# Mutating a minibinder against a PTS system fructose IIA component

The target is the PTS system fructose IIA component from Olsenella.

Target sequence: MIGFILTGHGGFAGGLYSSISMIAGEQQEFATIEFHDDETASEFPQRLHSAISEFAKRDDEVIVFCDLQGGTPFNQAMMASAALPNVSVVAGVNLPCMVTAAIARPEARNAESLIEESLAAGCAGLIRSVLPVSDDEPSEGDGI

Starting minibinder sequence: GLDFEPKTPEQRAYAELFLKLRRLARARLREQYPRHFARLGEIDLSQPDPPDASPVEREAYRRARGLTDVLATLLRAAGGPPADAEREFKRD

Computed backbone of the complex, before any changes:
Amino acid sequence: MIGFILTGHGGFAGGLYSSISMIAGEQQEFATIEFHDDETASEFPQRLHSAISEFAKRDDEVIVFCDLQGGTPFNQAMMASAALPNVSVVAGVNLPCMVTAAIARPEARNAESLIEESLAAGCAGLIRSVLPVSDDEPSEGDGI
Amino acid sequence: GLDFEPKTPEQRAYAELFLKLRRLARARLREQYPRHFARLGEIDLSQPDPPDASPVEREAYRRARGLTDVLATLLRAAGGPPADAEREFKRD
Repeated sequence: MIGFILTGHGGFAGGLYSSISMIAGEQQEFATIEFHDDETASEFPQRLHSAISEFAKRDDEVIVFCDLQGGTPFNQAMMASAALPNVSVVAGVNLPCMVTAAIARPEARNAESLIEESLAAGCAGLIRSVLPVSDDEPSEGDGI
Repeated sequence: GLDFEPKTPEQRAYAELFLKLRRLARARLREQYPRHFARLGEIDLSQPDPPDASPVEREAYRRARGLTDVLATLLRAAGGPPADAEREFKRD
């Protein structure tokens, strides 16, 4: 099975998981690890490294999903993964990315293919929306 | 298959992902809500839940709506109309 760890700043992980579970249901082998301002310099790294190590031991592969490349959660995930060949780290995740990952996980061939599909969905979910042209707007001939 | 023809390699990749995710999402809902899955194809998910819906039915409909919204994102990326996502999700 591919294990999932979701990590980010403040309430990112818990908030996003709430939305994931609302759409895809409760998830097995899915941990949320939050980075909060009131933590000492060692508390968050210890929680994240322990979760990654535990998941790497019991799952075939592990994907660590981070909110922001270069942030503390991402940097600590990269450090923890350096000695763990079955751990992959991705960043910049959003709800379309994570729902796609959760739904596709049971049939995923491997972490690499799942990551590709999930990131593609995440990218597709970032749009600038425009108001549609109204189809019920009167035509020039309405006053016939 | 889809009612439109994707025009680029990127759009074809999104169409393939849409079809895969639609199949998997439907299978998960059928497994989790076996008594209510057929009803999902009969109701209009864009409307409020039927007033007599049970808590389990409301949960199934909420999940179907969310899945349809994610599928609409993929359908748009494939070059298709996102408004078709609910119809495509319901198609056997």

Nothing here was measured in an experiment: both the structures and the binding effects are computational predictions.

1. L21A, in binder helix 1, is predicted to bind far worse than the starting design. The leucine rests against target T100 and I103, while the alanine version cannot be placed on the target with any confidence. Cutting the side chain back to a methyl group probably removes hydrophobic contact that the interface depends on. L21 stays.

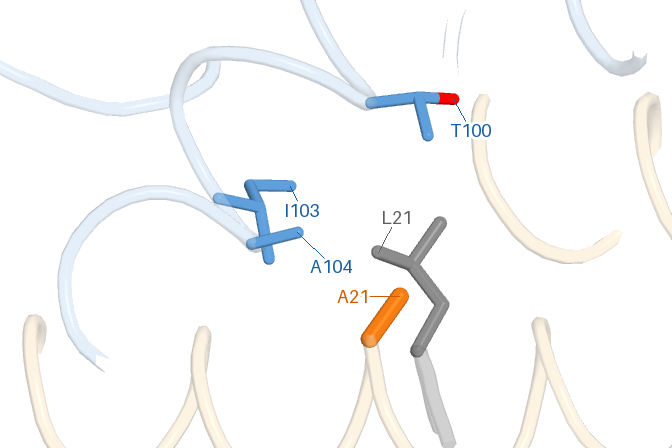
L21A, with the old side chain in gray, the new one in orange and target residues T100, I103 and A104 in blue. Each close-up shows one of several predicted models, with close polar atoms joined by dashes; the description keeps to bonds found in a majority of the models.

2. With L24F, one turn further along helix 1, predicted affinity falls sharply. The leucine lies against target A104 and E107, and the phenylalanine version yields no reliable model of the complex. Both side chains are hydrophobic, so shape is the likely problem: a broad, rigid ring may not fit where leucine does. The mutation is dropped.

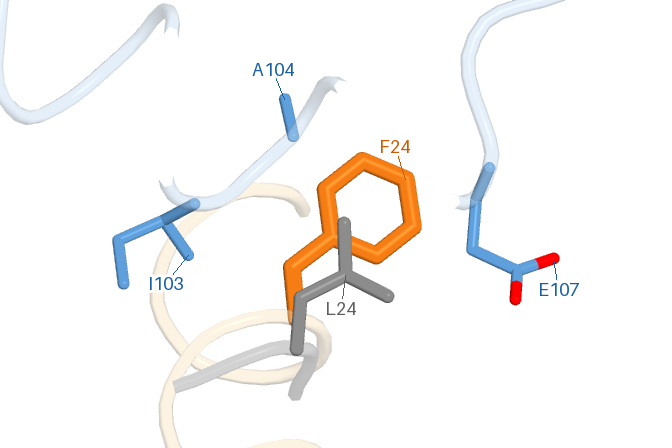
L24F beside target residues I103, A104 and E107.

3. A25F, also in helix 1, leaves predicted binding essentially unchanged. The alanine only grazes target I103, and the phenylalanine makes fuller contact with it. However, binder L21 loses its own contact with I103, so the ring may simply be trading one hydrophobic interaction for another. The starting sequence remains the best design so far.

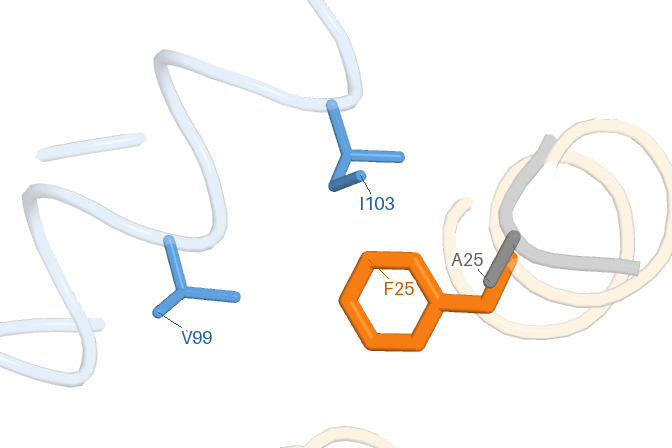
A25F with target residues V99 and I103.

4. T73I, in binder helix 3, improves predicted binding. The threonine touches only target A124, whereas isoleucine keeps that contact and also reaches target P96 and G125. Proline, alanine and glycine offer a largely nonpolar surface, which plausibly suits extra hydrocarbon better than a hydroxyl group. Binder K20 stops packing against target E117, but T73I is carried forward in the best design so far.

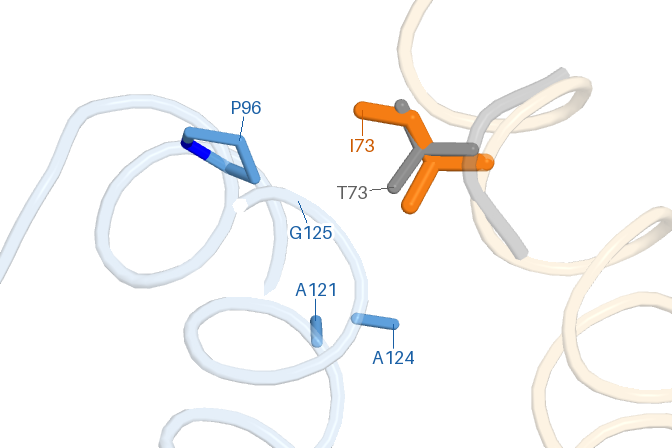
T73I among target residues P96, A121, A124 and G125.

5. Computed binding goes down when R63I is added in helix 3. At this stage the arginine only brushes target S21, M22, I23 and G25. Isoleucine settles against target I23, and other contacts appear: binder K20 and L24 pack against target E117 and A104, respectively, and binder R28 hydrogen-bonds to the backbone of target A102. These gains do not explain the result, a reminder that added contacts need not mean better predicted binding. R63 is kept.

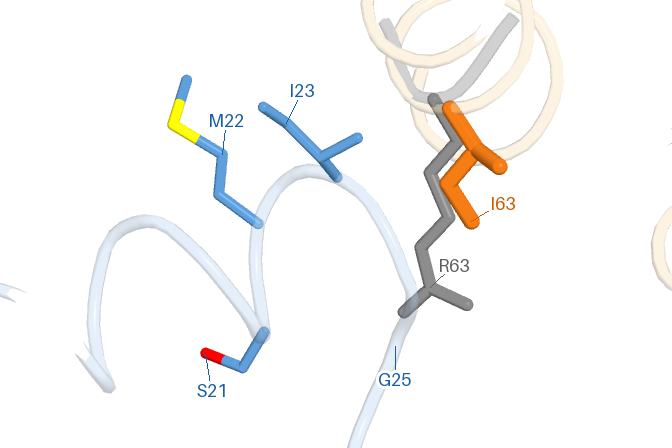
R63I next to target residues S21, M22, I23 and G25.

6. The predicted effect of Y14V, in helix 1, is negative. The tyrosine lies against target A120 and A124 and forms a hydrogen bond to the backbone of A120. Valine makes no lasting contact with the target. It is presumably too short to span the gap, and its side chain has no group that could replace the hydrogen bond. The mutation is discarded.

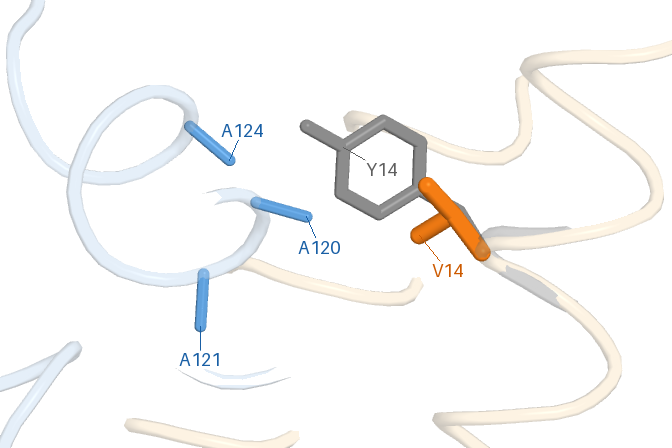
Y14V with target residues A120, A121 and A124.

7. Y14W, at the same position, is also predicted to bind worse than the best design so far. Tryptophan does reach the target, covering A120, A121 and A124, but the hydrogen bond to the A120 backbone is gone. Taken with the valine result, this suggests that aromatic bulk is not enough, and that tyrosine works by pairing a ring with a well-placed hydroxyl. Y14 stays.

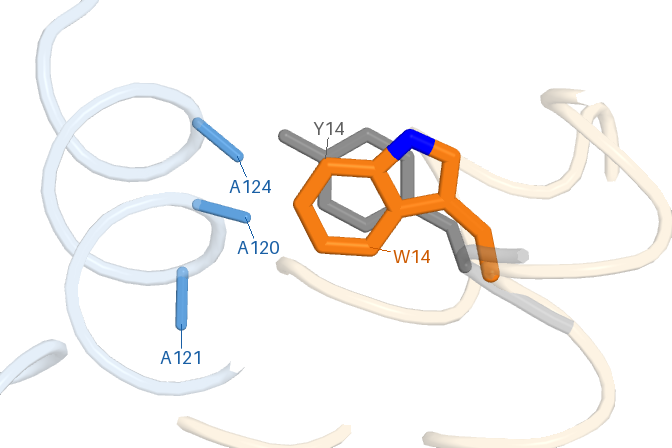
Y14W alongside target residues A120, A121 and A124.

8. L24P reduces predicted binding. In the best design so far, this helix 1 leucine touches target I103 and E107, and proline keeps only the I103 contact. Binder L21 also loses target I103, and binder R23 loses its salt bridge to target E107, although binder K20 regains its packing with target E117. Proline has no backbone NH to donate within a helix, so local distortion may add to the cost of losing leucine's shape. L24 is retained.

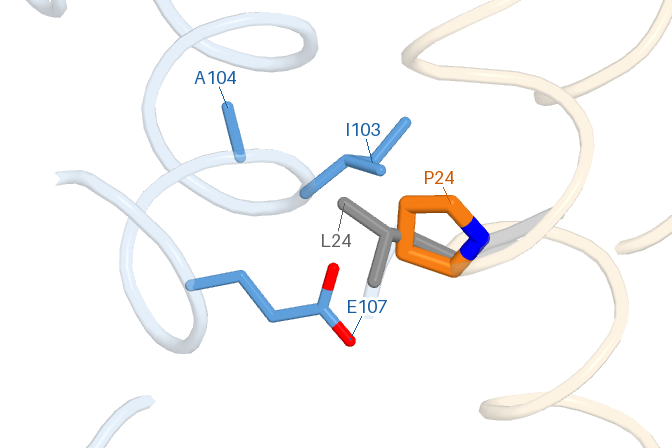
L24P near target residues I103, A104 and E107.

9. Predicted affinity rises with R28Q in helix 1. The arginine hydrogen-bonds to the backbone of target A24 and E26. Glutamine instead bonds to the backbone of target I103 and also packs against that residue. The shorter, neutral side chain seems well matched to this spot, supplying a polar link and close packing together. The best design so far now carries T73I+R28Q.

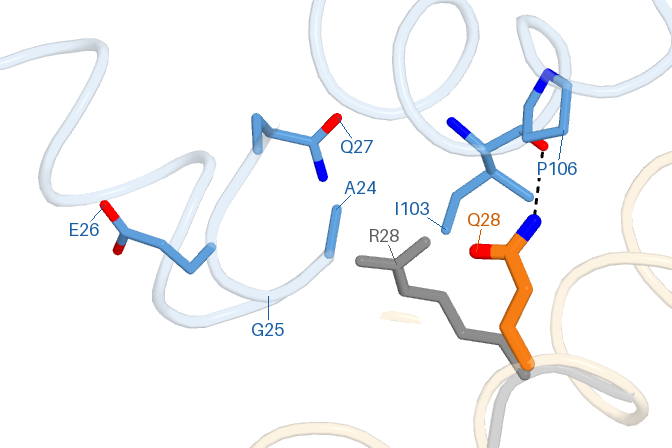
R28Q with target residues A24, G25, E26, Q27, I103 and P106.

10. E88Q, in binder helix 4, makes no appreciable difference to predicted binding. Neither the glutamate nor the glutamine holds a contact with the target. The mutation removes a negative charge while keeping nearly the same shape, and that charge appears to matter little here. It is not carried forward.

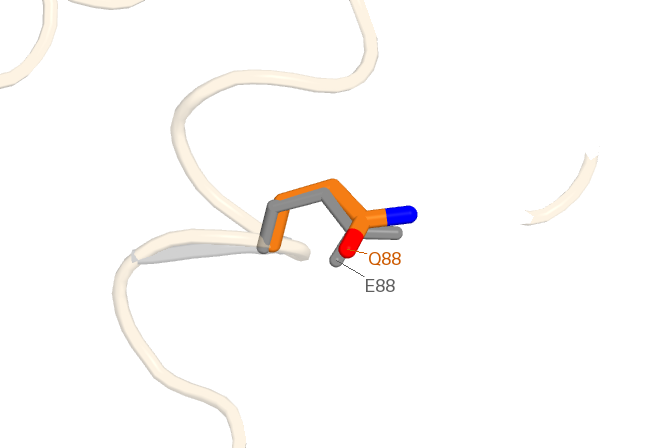
E88Q, with no target residue close enough to be drawn.

11. Predicted binding is about the same with E16R. This position is on helix 1, which supplies much of the interface, yet neither the old nor the new side chain steadily engages the target. That probably explains why even a charge reversal is tolerated. The design keeps E16.

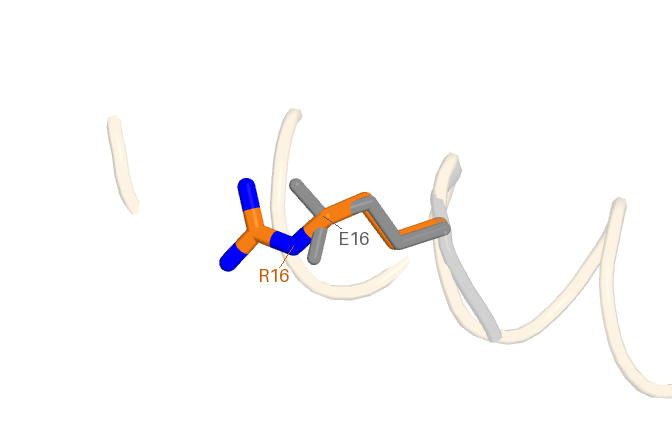
E16R, which has no target residue near enough to show.

12. The predicted effect of R39A, in binder helix 2, is neutral. The arginine has no persistent partner on the target, and neither does the alanine. Compare round 1: the cost of trimming a side chain to alanine seems to depend on what it was touching. R39 is left in place.

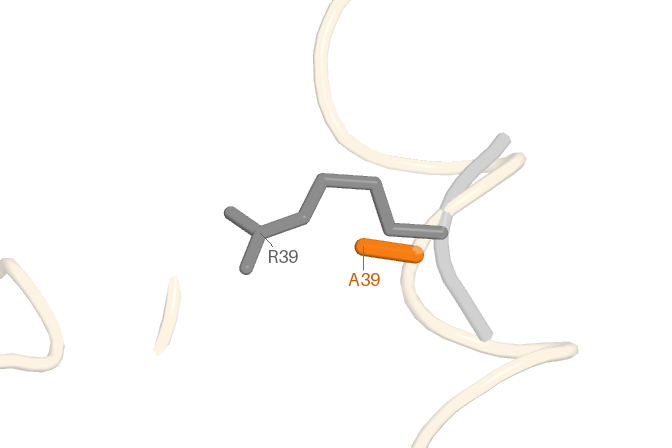
R39A, with no target residue within drawing range.

13. V56E, in helix 3, is predicted to bind about as well as the best design so far. A small hydrophobic side chain becomes an acidic one, but neither makes a stable contact with the target. There is apparently no interface packing to lose and no salt bridge to gain, and the mutation is not adopted.

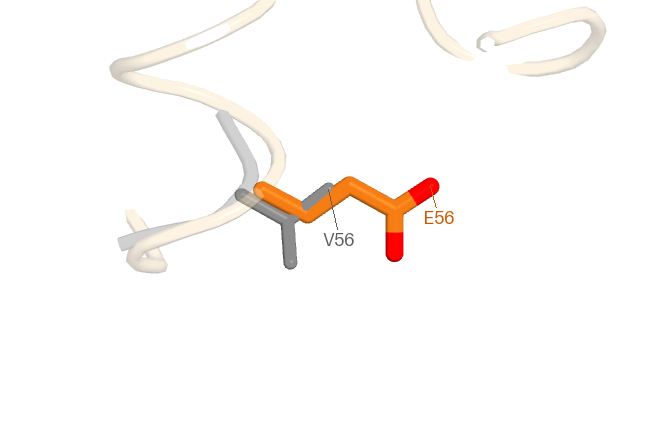
V56E, shown without target residues because none is close.

14. Computed binding holds level with P81D, in a binder loop. Replacing proline with aspartate generally loosens the backbone and adds a negative charge. Neither residue stays in touch with the target, however, and the interface seems indifferent to both changes. P81 remains.

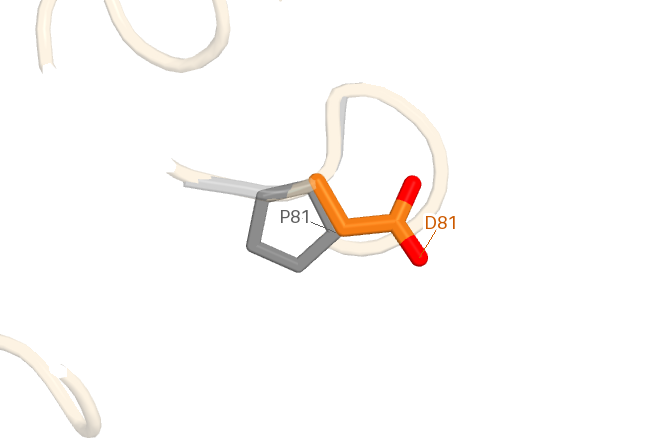
P81D, with no target residue nearby to draw.

15. R63K lowers predicted affinity. In the T73I+R28Q design, this helix 3 arginine is more engaged than it was in round 5: it hydrogen-bonds to the backbone of target I23 and A24 and lies along target I23, A24 and G25. Lysine touches target M22 and I23 but makes neither hydrogen bond. Since the positive charge is preserved, the likely missing feature is arginine's flat guanidinium group with its multiple donors, which isoleucine also lacks. R63 is kept.

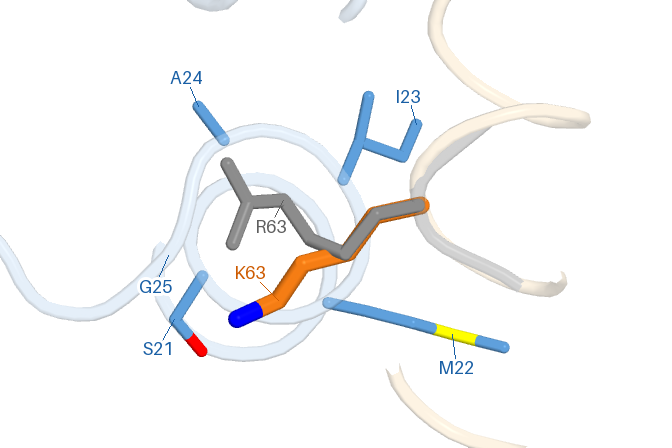
R63K beside target residues S21, M22, I23, A24 and G25.

16. With R35E, in helix 2, predicted binding is effectively unchanged. No consistent target contact appears before or after the mutation. As in round 11, reversing a charge seems to have little consequence when the side chain has no partner across the interface. The mutation is set aside.

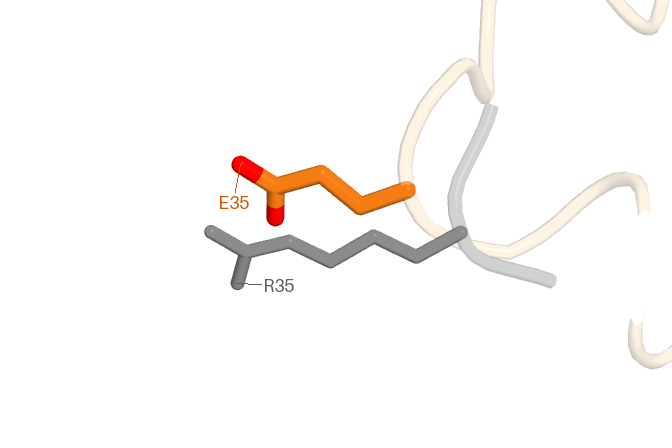
R35E, with no target residue close enough to appear.

17. I73L, in helix 3, leaves predicted affinity about where it was. Isoleucine contacts target P96, A124 and G125, while leucine keeps P96 and G125 and gives up A124. The original threonine touched only A124, so the predicted gain in round 4 probably comes from reaching P96 and G125 with a hydrophobic side chain, whichever way it branches. I73 stays.

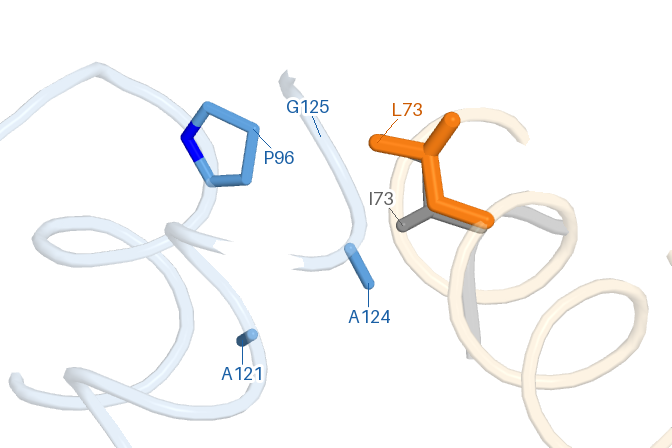
I73L among target residues P96, A121, A124 and G125.

18. Q28L, in helix 1, is predicted to bind worse. Glutamine packs against target I103 and hydrogen-bonds to its backbone, whereas leucine cannot form that bond and rests on target A24 instead. Binder R63 also loses its hydrogen bonds to target I23 and A24, along with its packing against A24. Both arginine and leucine at position 28 engage target A24, so glutamine may help partly by leaving that residue free for R63. Q28 is retained.

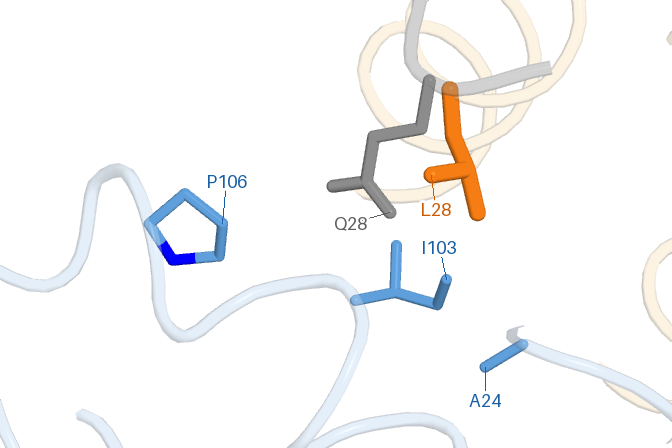
Q28L with target residues A24, I103 and P106.

The best design overall is T73I+R28Q. It is predicted to bind far better than the starting design, and its interface is modelled with confidence.

Final sequence: GLDFEPKTPEQRAYAELFLKLRRLARAQLREQYPRHFARLGEIDLSQPDPPDASPVEREAYRRARGLTDVLAILLRAAGGPPADAEREFKRD

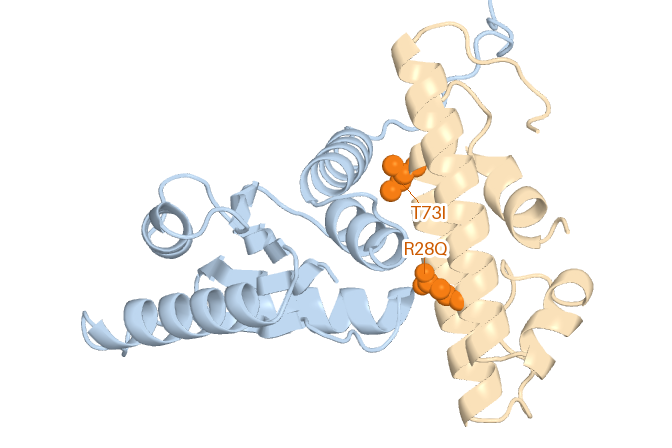
The whole final complex, with the target in pale blue, the binder in pale orange and the side chains changed by T73I+R28Q as orange spheres.

For this target, the predictions favor a hydrophobic center supplied by binder helices 1 and 3. Binder L21 covers target T100 and I103, and binder L24 fits against target A104 and E107. Position 73 does well with isoleucine or leucine reaching target P96 and G125. In the model, binder L67 also meets target I23 and I103, binder V70 meets target V99, and binder L74 meets target A121, though these three positions were not mutated.

Around that center, the predictions favor side chains that both pack and hydrogen-bond to the target's backbone: tyrosine at 14 for target A120, glutamine at 28 for target I103, and arginine at 63 for target I23 and A24. Modelled salt bridges join binder K20 to target E117 and binder R23 to target E107, but no round isolates their contribution.

To preserve predicted binding, avoid shrinking L21 to alanine, putting phenylalanine or proline at 24, or giving up those backbone hydrogen bonds, even through conservative-looking mutations such as Y14W and R63K. Extra bulk at binder position 25 brings no predicted gain, and neither do the charge changes tried at positions 16, 35, 39, 56, 81 and 88, which lack a stable partner on the target.